Client: The target is a DUF2283 domain-containing protein from Bacillota. Its site is mostly strands with adjoining loops, mixing acidic and hydrophobic side chains.

Target sequence: MKFRYDPDADALYIRFNESSICETEEISQGVLLDIDEEGKLVGLEILNASKKLGKPPLTVEVELSKAATI

Starting antibody Fv: VH: QVQLVQSGAEVKKPGSSVKVSCKASGYTFTNYAISWVRQAPGQGLEWMGRIIIDNGKTNYAQKFQGRVTITADKSTSTAYMELSSLRSEDTAVYYCARTRPHKDSDGNRLYWGQGTTVTVSS VL: QSVLTQPPSASGTPGQRVTISCSGSSSNIGSSDVNWYQQLPGTAPKLLIADNKVRPRGVPDRFSGSKSGTSASLAISGLQSEDEADYYCAAYDSSLGENVFGGGIKLTVL

Predicted structure:
């Protein structure tokens, strides 16, 4: 999984895998979804990312569901 | 349908300016950038610059820095490229193309305008 | 001189496989994705291959792209007469801060 932030565009791009992009969908203003031939997620672009996600530096935490550990 | 429709051909004198329009339809204009590419007769493609529609930021090729101005009007979904101090070497077809806002994404240059011929002569 | 180098021409016969090259540097092809454009005479360029190897909808699977180090290749298998066109590679160059095109290659189908 690769995260790229472009400060000039204020755009965050998240590439989930190296599959070929078949189609791009506009989910909402400033949110674009790249999908493969099977309709599976390939990438996500978020514009105006600093307002939507907070100002850089951004932190990503990936956590397993605590239902089994709590 | 995504469409980019450019203004008509222009004949200009050396030292003048030209402003080419590129009207977008069929998509959310502010989700993308517009790039400008030109091609002189018998020559290759030449990237001029782009504008990120959402925030208005521009990026110009060094060759055109100081002579090119790229703008957009969100209310009319129209991008503009103005080239000043025209010379005969600026005779070319000028294309607009839709691109993704981040600068190394060429995968969305699927949609090009039809081209605008600009002729610079005395 | 184009920042990306392409041979000025190539040729092939119908049914053959032709490979078109594009040479760059670590500041462009070596660090950024490569796109390929086809231009038929009198028309706007058409995106043929995106992101090194991705075919947009409507592009035949006989077109394929690859990249290794600072070089990229476009391969056309089963060459057809309608493939006669100019082909351009393109990439972002981080040292220049701009997108760059190759000089183009004229493909002739004999």
């Amino acid at each position: 999984m690769k995260f790229r932030y472009d400060p000039d565009a204020d755009a965050l791009y998240i590439r989930f895998n190296e599959s070929s992009i078949c189609e791009t969908e506009e989910i909402s203003q400033g949110v674009l979804l790249d999908i493969d031939e099977e309709g599976k997620l390939v990438g996500l672009e978020i514009l105006n990312a600093s307002k939507k996600l907070g100002k850089p530096p951004l932190t990503v935490e990936v956590e397993l569901s605590k239902a089994a550990t709590i | 349908q995504v469409q980019l429709v450019q203004s008509g051909a222009e004949v200009k004198k050396p030292g003048s300016s030209v402003k080419v329009s590129c009207k977008a339809s069929g998509y959310t204009f502010t989700n993308y950038a517009i790039s400008w590419v030109r091609q002189a007769p018998g020559q290759g493609l030449e990237w001029m610059g782009r504008i990120i529609i959402d925030n208005g930021k521009t990026n110009y090729a060094q060759k055109f820095q100081g002579r090119v101005t790229i703008t957009a009007d969100k209310s009319t979904s129209t991008a503009y490229m103005e080239l000043s101090s025209l010379r005969s070497e600026d005779t070319a077809v000028y294309y607009c193309a839709r691109t993704r806002p981040h600068k190394d994404s060429d995968g969305n240059r699927l949609y090009w305008g039809q081209g605008t011929t600009v002729t610079v002569s005395s | 001189q184009s920042v990306l180098t392409q041979p000025p021409s190539a040729s092939g016969t119908p049914g053959q496989r032709v490979t078109i090259s594009c040479s760059g540097s670590s500041s462009n092809i070596g660090s950024s994705d490569v796109n390929w454009y086809q231009q038929l005479p009198g028309t706007a360029p058409k995106l043929l291959i995106a992101d090194n190897k991705v075919r947009p909808r409507g592009v035949p699977d006989r077109f394929s792209g690859s990249k290794s180090g600072t070089s990229a290749s476009l391969a056309i298998s089963g060459l057809q007469s309608e493939d006669e066109a100019d082909y351009y590679c393109a990439a972002y160059d981080s040292s220049l801060g701009e997108n760059v095109f190759g000089g183009g290659i004229k493909l002739t189908v004999l």

Consultant: Every structure and outcome here is a computed view of the interface, not a laboratory measurement. H: and L: mark the binder's heavy and light chains, each numbered sequentially; target residues have no prefix.

Client: H:I52, in CDR-H2, rests against A9. Does H:I52→V reduce affinity?

Consultant: No, predicted affinity stays about the same. Valine still reaches A9, so the extra methyl group seems dispensable. The starting design remains the incumbent, which only a better candidate replaces.

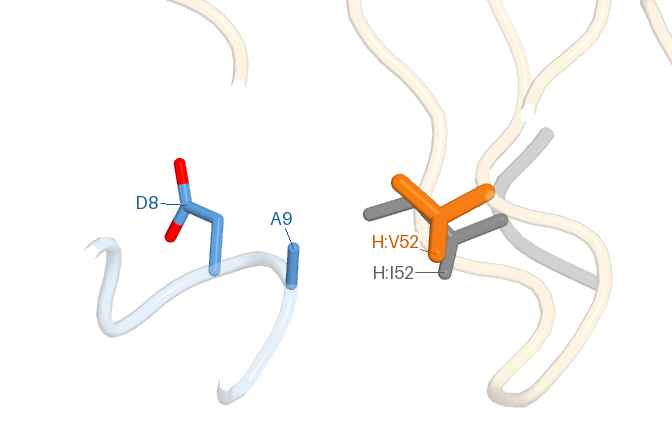
H:I52→V near D8 and A9, with the old side chain gray, the new one orange and target residues blue. Throughout, dashed lines are the polar contacts of just the one model drawn; only those that persist from model to model count as bonds in the text.

Client: H:T30, in CDR-H1, hydrogen-bonds to Q29. What does H:T30→S do to affinity?

Consultant: The prediction leaves it alone. Serine only grazes Q29 and L47, suggesting that this hydrogen bond contributes little.

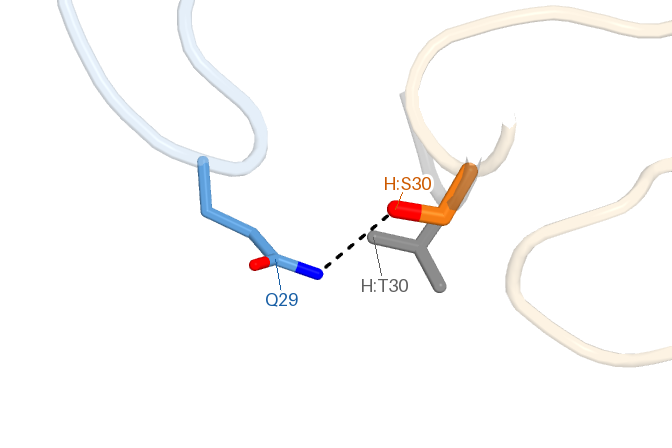
H:T30→S beside Q29.

Client: H:R50, in CDR-H2, just brushes D6. What does H:R50→H do to the strength of the complex?

Consultant: Nothing notable, as modelled. Histidine makes no lasting target contact, so the brush with D6 appears unnecessary.

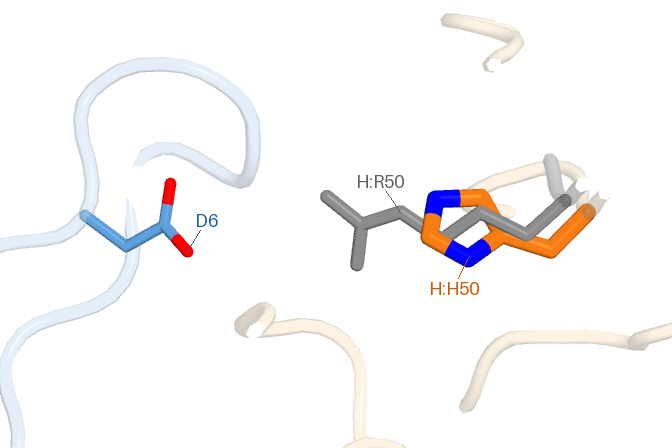
H:R50→H with D6.

Client: H:K57, in CDR-H2, lies against D8 and forms a salt bridge with it; L:N99, in CDR-L3, has no stable target contact. Is H:K57→Y/L:N99→A a stronger binder, a weaker one, or no different?

Consultant: A stronger binder by prediction, and the new incumbent. Tyrosine lies against D8 and hydrogen-bonds to it, while L:A99 stays unengaged. H:N55 gains a hydrogen bond to the A9 backbone, and E45 gains packing from H:P101 and a hydrogen bond from the H:H102 backbone. Because the changes come together, neither can take the credit alone.

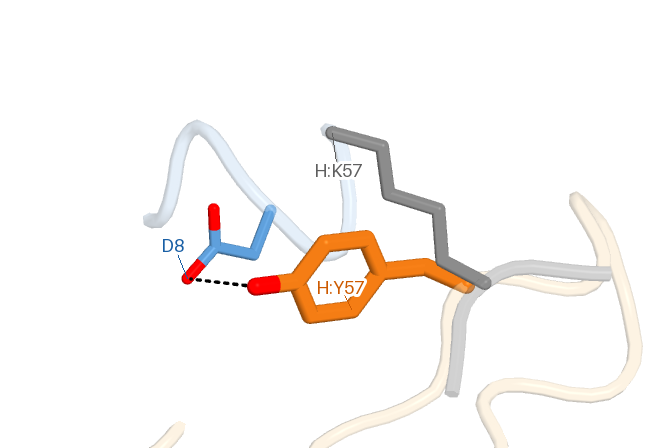
H:K57→Y beside D8.

Client: H:T30 still hydrogen-bonds to Q29 in this incumbent. Would H:T30→S disrupt binding here?

Consultant: No, modelled binding looks undisturbed. Serine keeps the bond this time, as its hydroxyl allows, and threonine's methyl seems to add little.

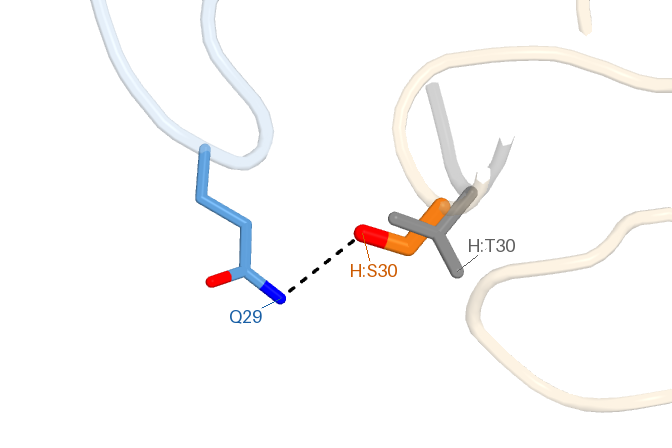
H:T30→S next to Q29.

Client: H:R100, in CDR-H3, leans on L32 and forms salt bridges with D34 and E45. Does H:R100→N compromise recognition?

Consultant: Yes, predicted recognition suffers. Asparagine touches and hydrogen-bonds to T24 instead, and H:P101 leaves E45. H:N31 adds contacts with E26 and the S28 backbone, but these apparently cannot replace a long, positive side chain joining two carboxylates.

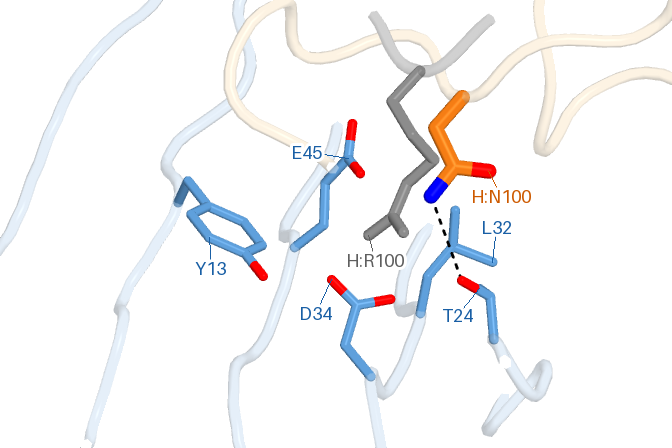
H:R100→N among Y13, T24, L32, D34 and E45.

Client: H:Y27, in CDR-H1, only skims E26. Does H:Y27→R reduce affinity?

Consultant: Yes, it reduces computed affinity. Arginine finds no steady partner on the target, although H:Y32 gains a hydrogen bond to E26. The contacts don't explain the loss; the aromatic ring may support the loop's shape.

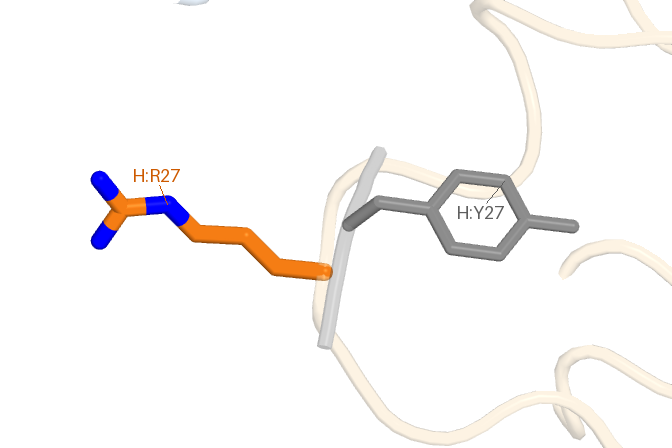
H:Y27→R, with the old binder laid onto the new pose.

Client: Back to H:R50 and its faint contact with D6: what does H:R50→Q do to affinity?

Consultant: It is predicted to reduce it. Glutamine has no lasting target contact, H:R100 comes off L32, and H:H102 loses its backbone bond to E45, though H:K103 now touches D8. Histidine also gives up D6, without penalty in the starting design, so these indirect shifts are the likelier cause.

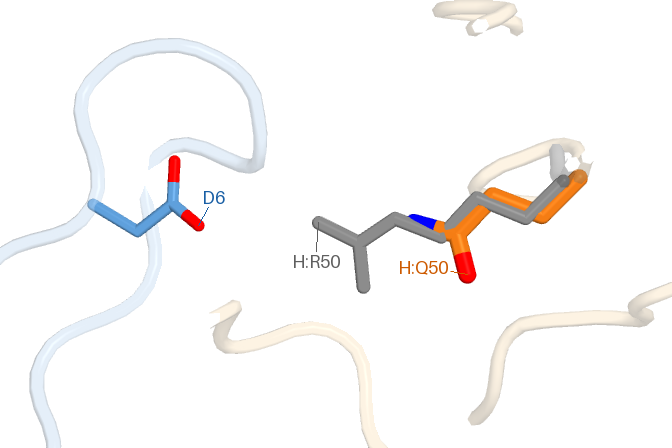
H:R50→Q with D6.

Client: H:R100 holds L32, D34 and E45 in the incumbent. What does H:R100→P do to the strength of the complex?

Consultant: It weakens the predicted complex greatly. No reliable binding arrangement emerges, so new contacts cannot be read. Proline removes the charge and restricts the backbone, which may both break the salt bridges and distort CDR-H3.

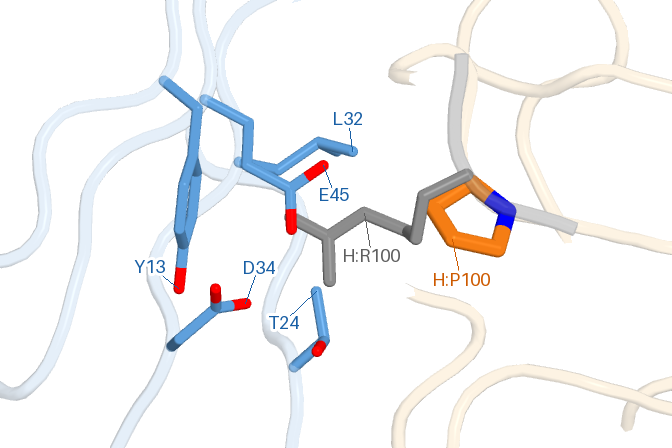
H:R100→P with Y13, T24, L32, D34 and E45.

Client: H:S105, in CDR-H3, makes no consistent target contact. Where does H:S105→Y belong: stronger, weaker or unchanged?

Consultant: Stronger, as computed, and this candidate becomes the incumbent. The tyrosine settles against Y13, plausibly burying aromatic surface that serine cannot reach. H:H102 gains packing with D6 and A11 and a hydrogen bond to the R4 backbone, while both it and H:P101 stop packing against E45.

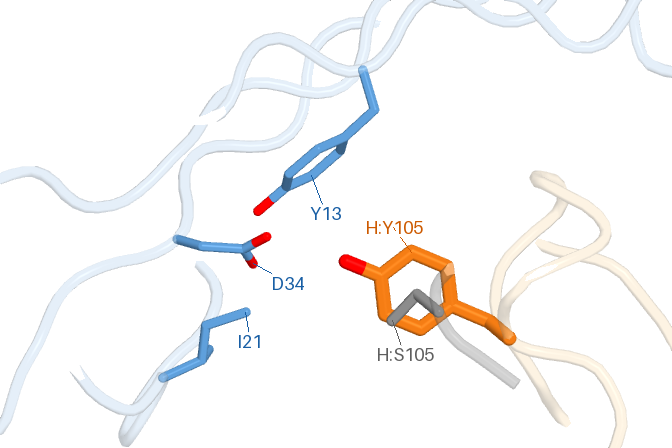
H:S105→Y near Y13, I21 and D34.

Client: H:T28, in CDR-H1, hydrogen-bonds to E26 through both backbone and side chain. Would H:T28→K disrupt binding?

Consultant: Yes, binding is expected to weaken. Lysine lies against E26 and forms a salt bridge, but the paired hydrogen bonds go. So do the bonds from H:T30 to Q29 and from H:N31 to the G30 backbone, and the packing of H:Y32 against E26. Close fit seems to matter more here than complementary charge.

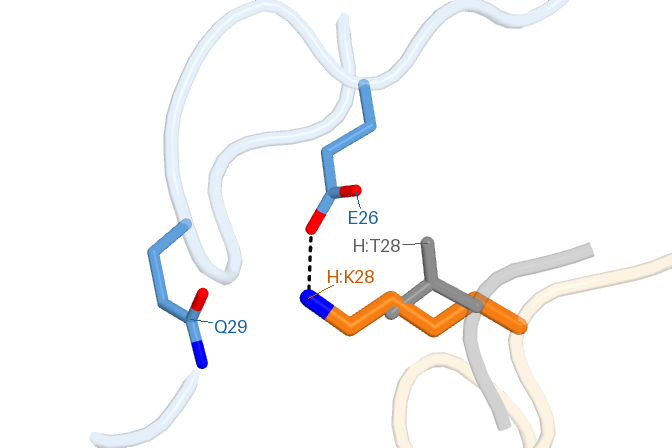
H:T28→K beside E26 and Q29.

Client: H:K103, in CDR-H3, rests against D6 and hydrogen-bonds to it through its own backbone. Does H:K103→S compromise recognition?

Consultant: Yes, modelled recognition is compromised. Serine loses hold of the target, and H:H102 trades its R4 backbone bond and its D6 and A11 packing for contacts with E45. Serine has the same backbone groups, so lysine's side chain probably helps position the loop.

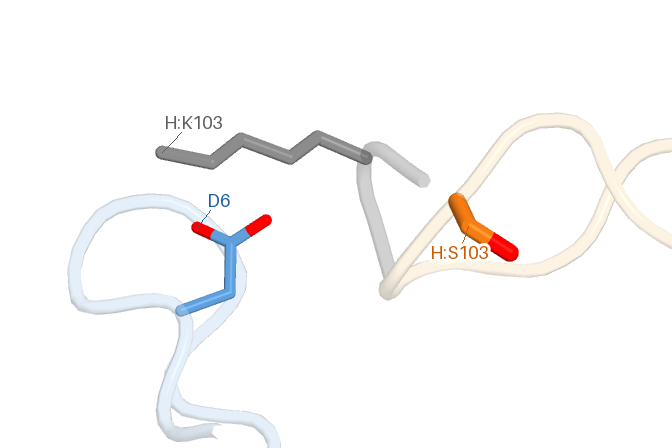
H:K103→S with D6.

Client: H:D106, also in CDR-H3, has no regular partner on the target. Does H:D106→P reduce affinity?

Consultant: No, it raises predicted affinity, and the change is carried forward. Proline nestles against I21, H:H102 reaches L12, and L:R57 regains a salt bridge to E23 seen in the starting design. Hydrophobic contact, a stiffer loop and less negative charge near an acidic surface could each contribute.

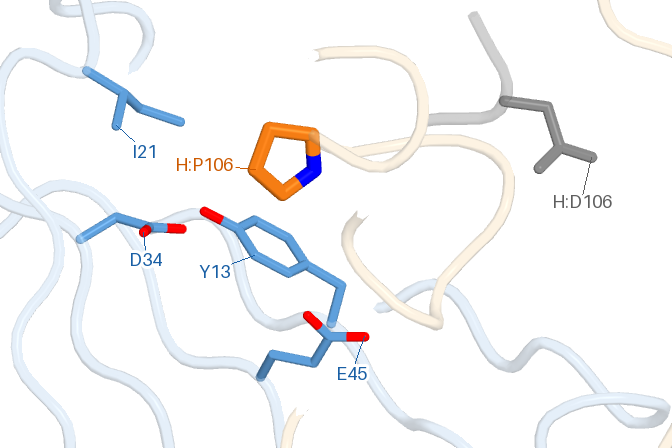
H:D106→P near Y13, I21, D34 and E45, with the old binder laid onto the new pose.

Client: H:T30 now only grazes Q29 and L47. What does H:T30→M do to affinity?

Consultant: It leaves computed affinity about where it is. Methionine lies along Q29 and H:D54 meets L47, but extra contact here appears to be worth little. The incumbent stays.

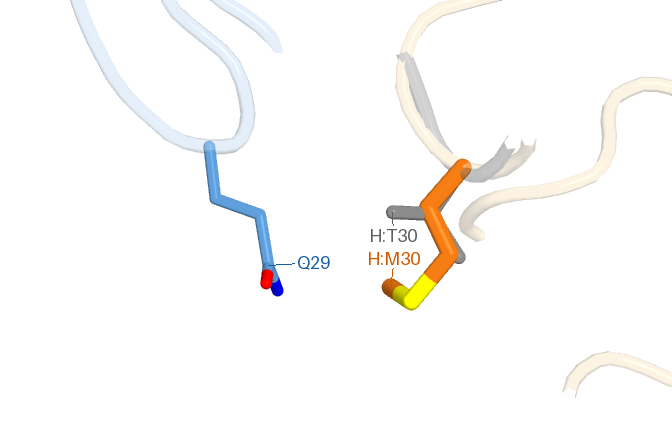
H:T30→M beside Q29.

Client: H:Y57 touches and hydrogen-bonds to D8. What does the reversal H:Y57→K do to the strength of the complex?

Consultant: Nothing notable is predicted, so tyrosine stays. Lysine keeps the packing and restores the salt bridge, and either seems to satisfy D8. The earlier gain may therefore owe something to L:N99→A, though no candidate tests that change alone.

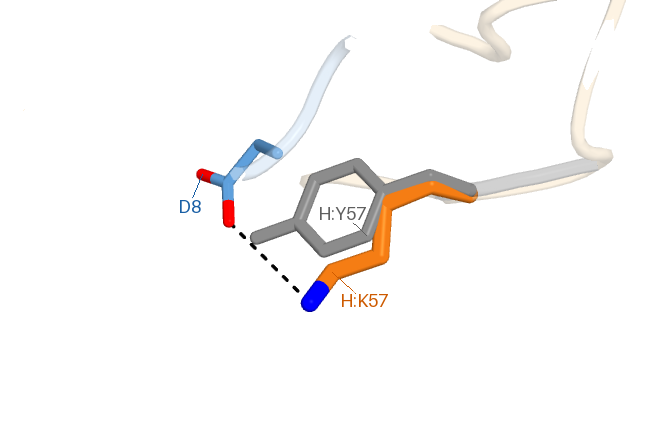
H:Y57→K beside D8.

Client: L:V54, in CDR-L2, sits against S20. Would you class L:V54→F as stronger, weaker or unchanged?

Consultant: Essentially unchanged in the prediction. Phenylalanine spreads over S20, I21, C22 and E37, but this partly polar patch may offer a large hydrophobic ring little reward.

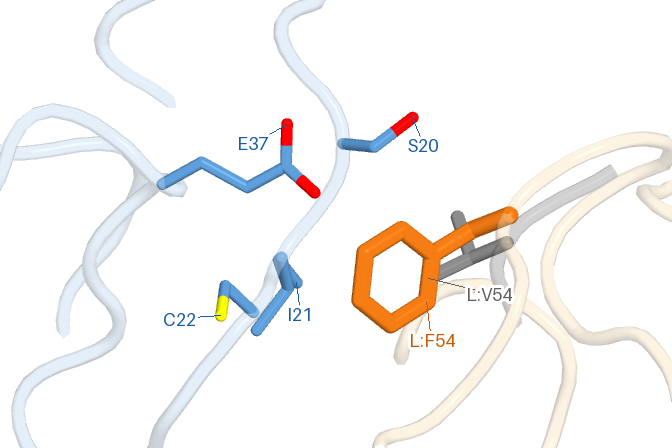
L:V54→F among S20, I21, C22 and E37.

Client: L:R57, in CDR-L2, has that salt bridge with E23. Does L:R57→S compromise recognition?

Consultant: No, predicted recognition is unaffected. Serine makes no lasting target contact, so the bridge seems expendable, as salt bridges exposed to water often are.

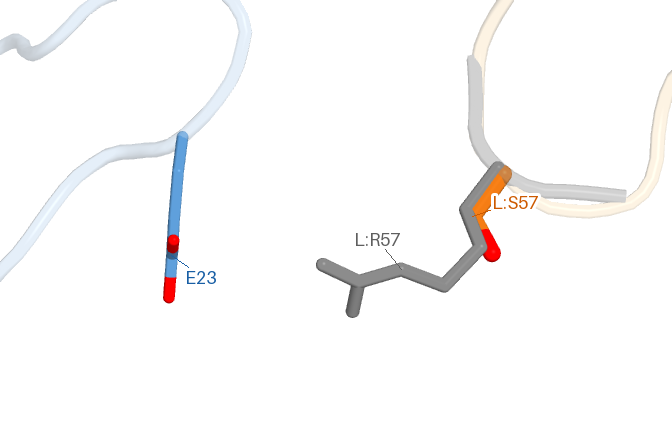
L:R57→S with E23.

Client: Which candidate is best overall?

Consultant: The one carrying H:K57→Y/H:S105→Y/H:D106→P/L:N99→A. It is predicted to bind far better than the start, and its interface is modelled with confidence.

Final sequence: VH: QVQLVQSGAEVKKPGSSVKVSCKASGYTFTNYAISWVRQAPGQGLEWMGRIIIDNGYTNYAQKFQGRVTITADKSTSTAYMELSSLRSEDTAVYYCARTRPHKDYPGNRLYWGQGTTVTVSS VL: QSVLTQPPSASGTPGQRVTISCSGSSSNIGSSDVNWYQQLPGTAPKLLIADNKVRPRGVPDRFSGSKSGTSASLAISGLQSEDEADYYCAAYDSSLGEAVFGGGIKLTVL

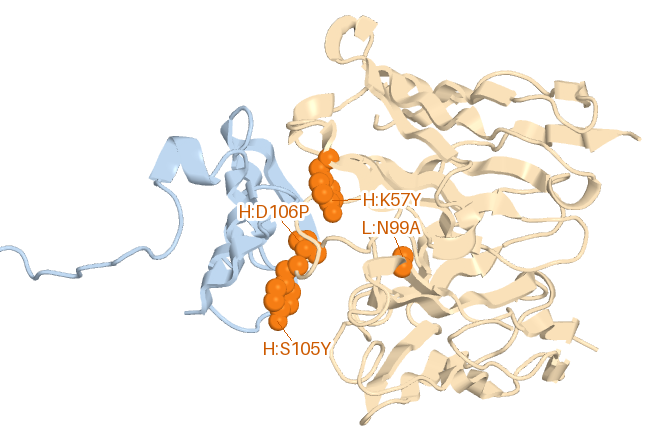
The whole final complex, with the target pale blue, the binder pale orange and side chains that differ from the start as orange spheres.

Client: What does this target want from a binder?

Consultant: The predictions favor an interface built around CDR-H3. They prefer long, positive side chains at H:R100, facing D34 and E45, and at H:K103, against D6. Between them, H:H102 contacts R4, D6, A11, L12, Y13 and E45, although no candidate varies it. They also reward an aromatic ring at H:Y105 against Y13, and proline at H:P106 against I21.

Outside that loop, they favor a small hydrogen-bonding residue at H:T28 for E26 and keeping H:Y27. Arginine or histidine serves at H:50, and tyrosine or lysine at H:57. H:30, H:52, L:54 and L:57 tolerate the substitutions tried, without gain.

They argue against asparagine or proline at H:100, serine at H:103, glutamine at H:50, and added positive charge at H:27 or H:28. A nearby acidic residue is not enough to justify a basic side chain; it also has to fit without disturbing its neighbors.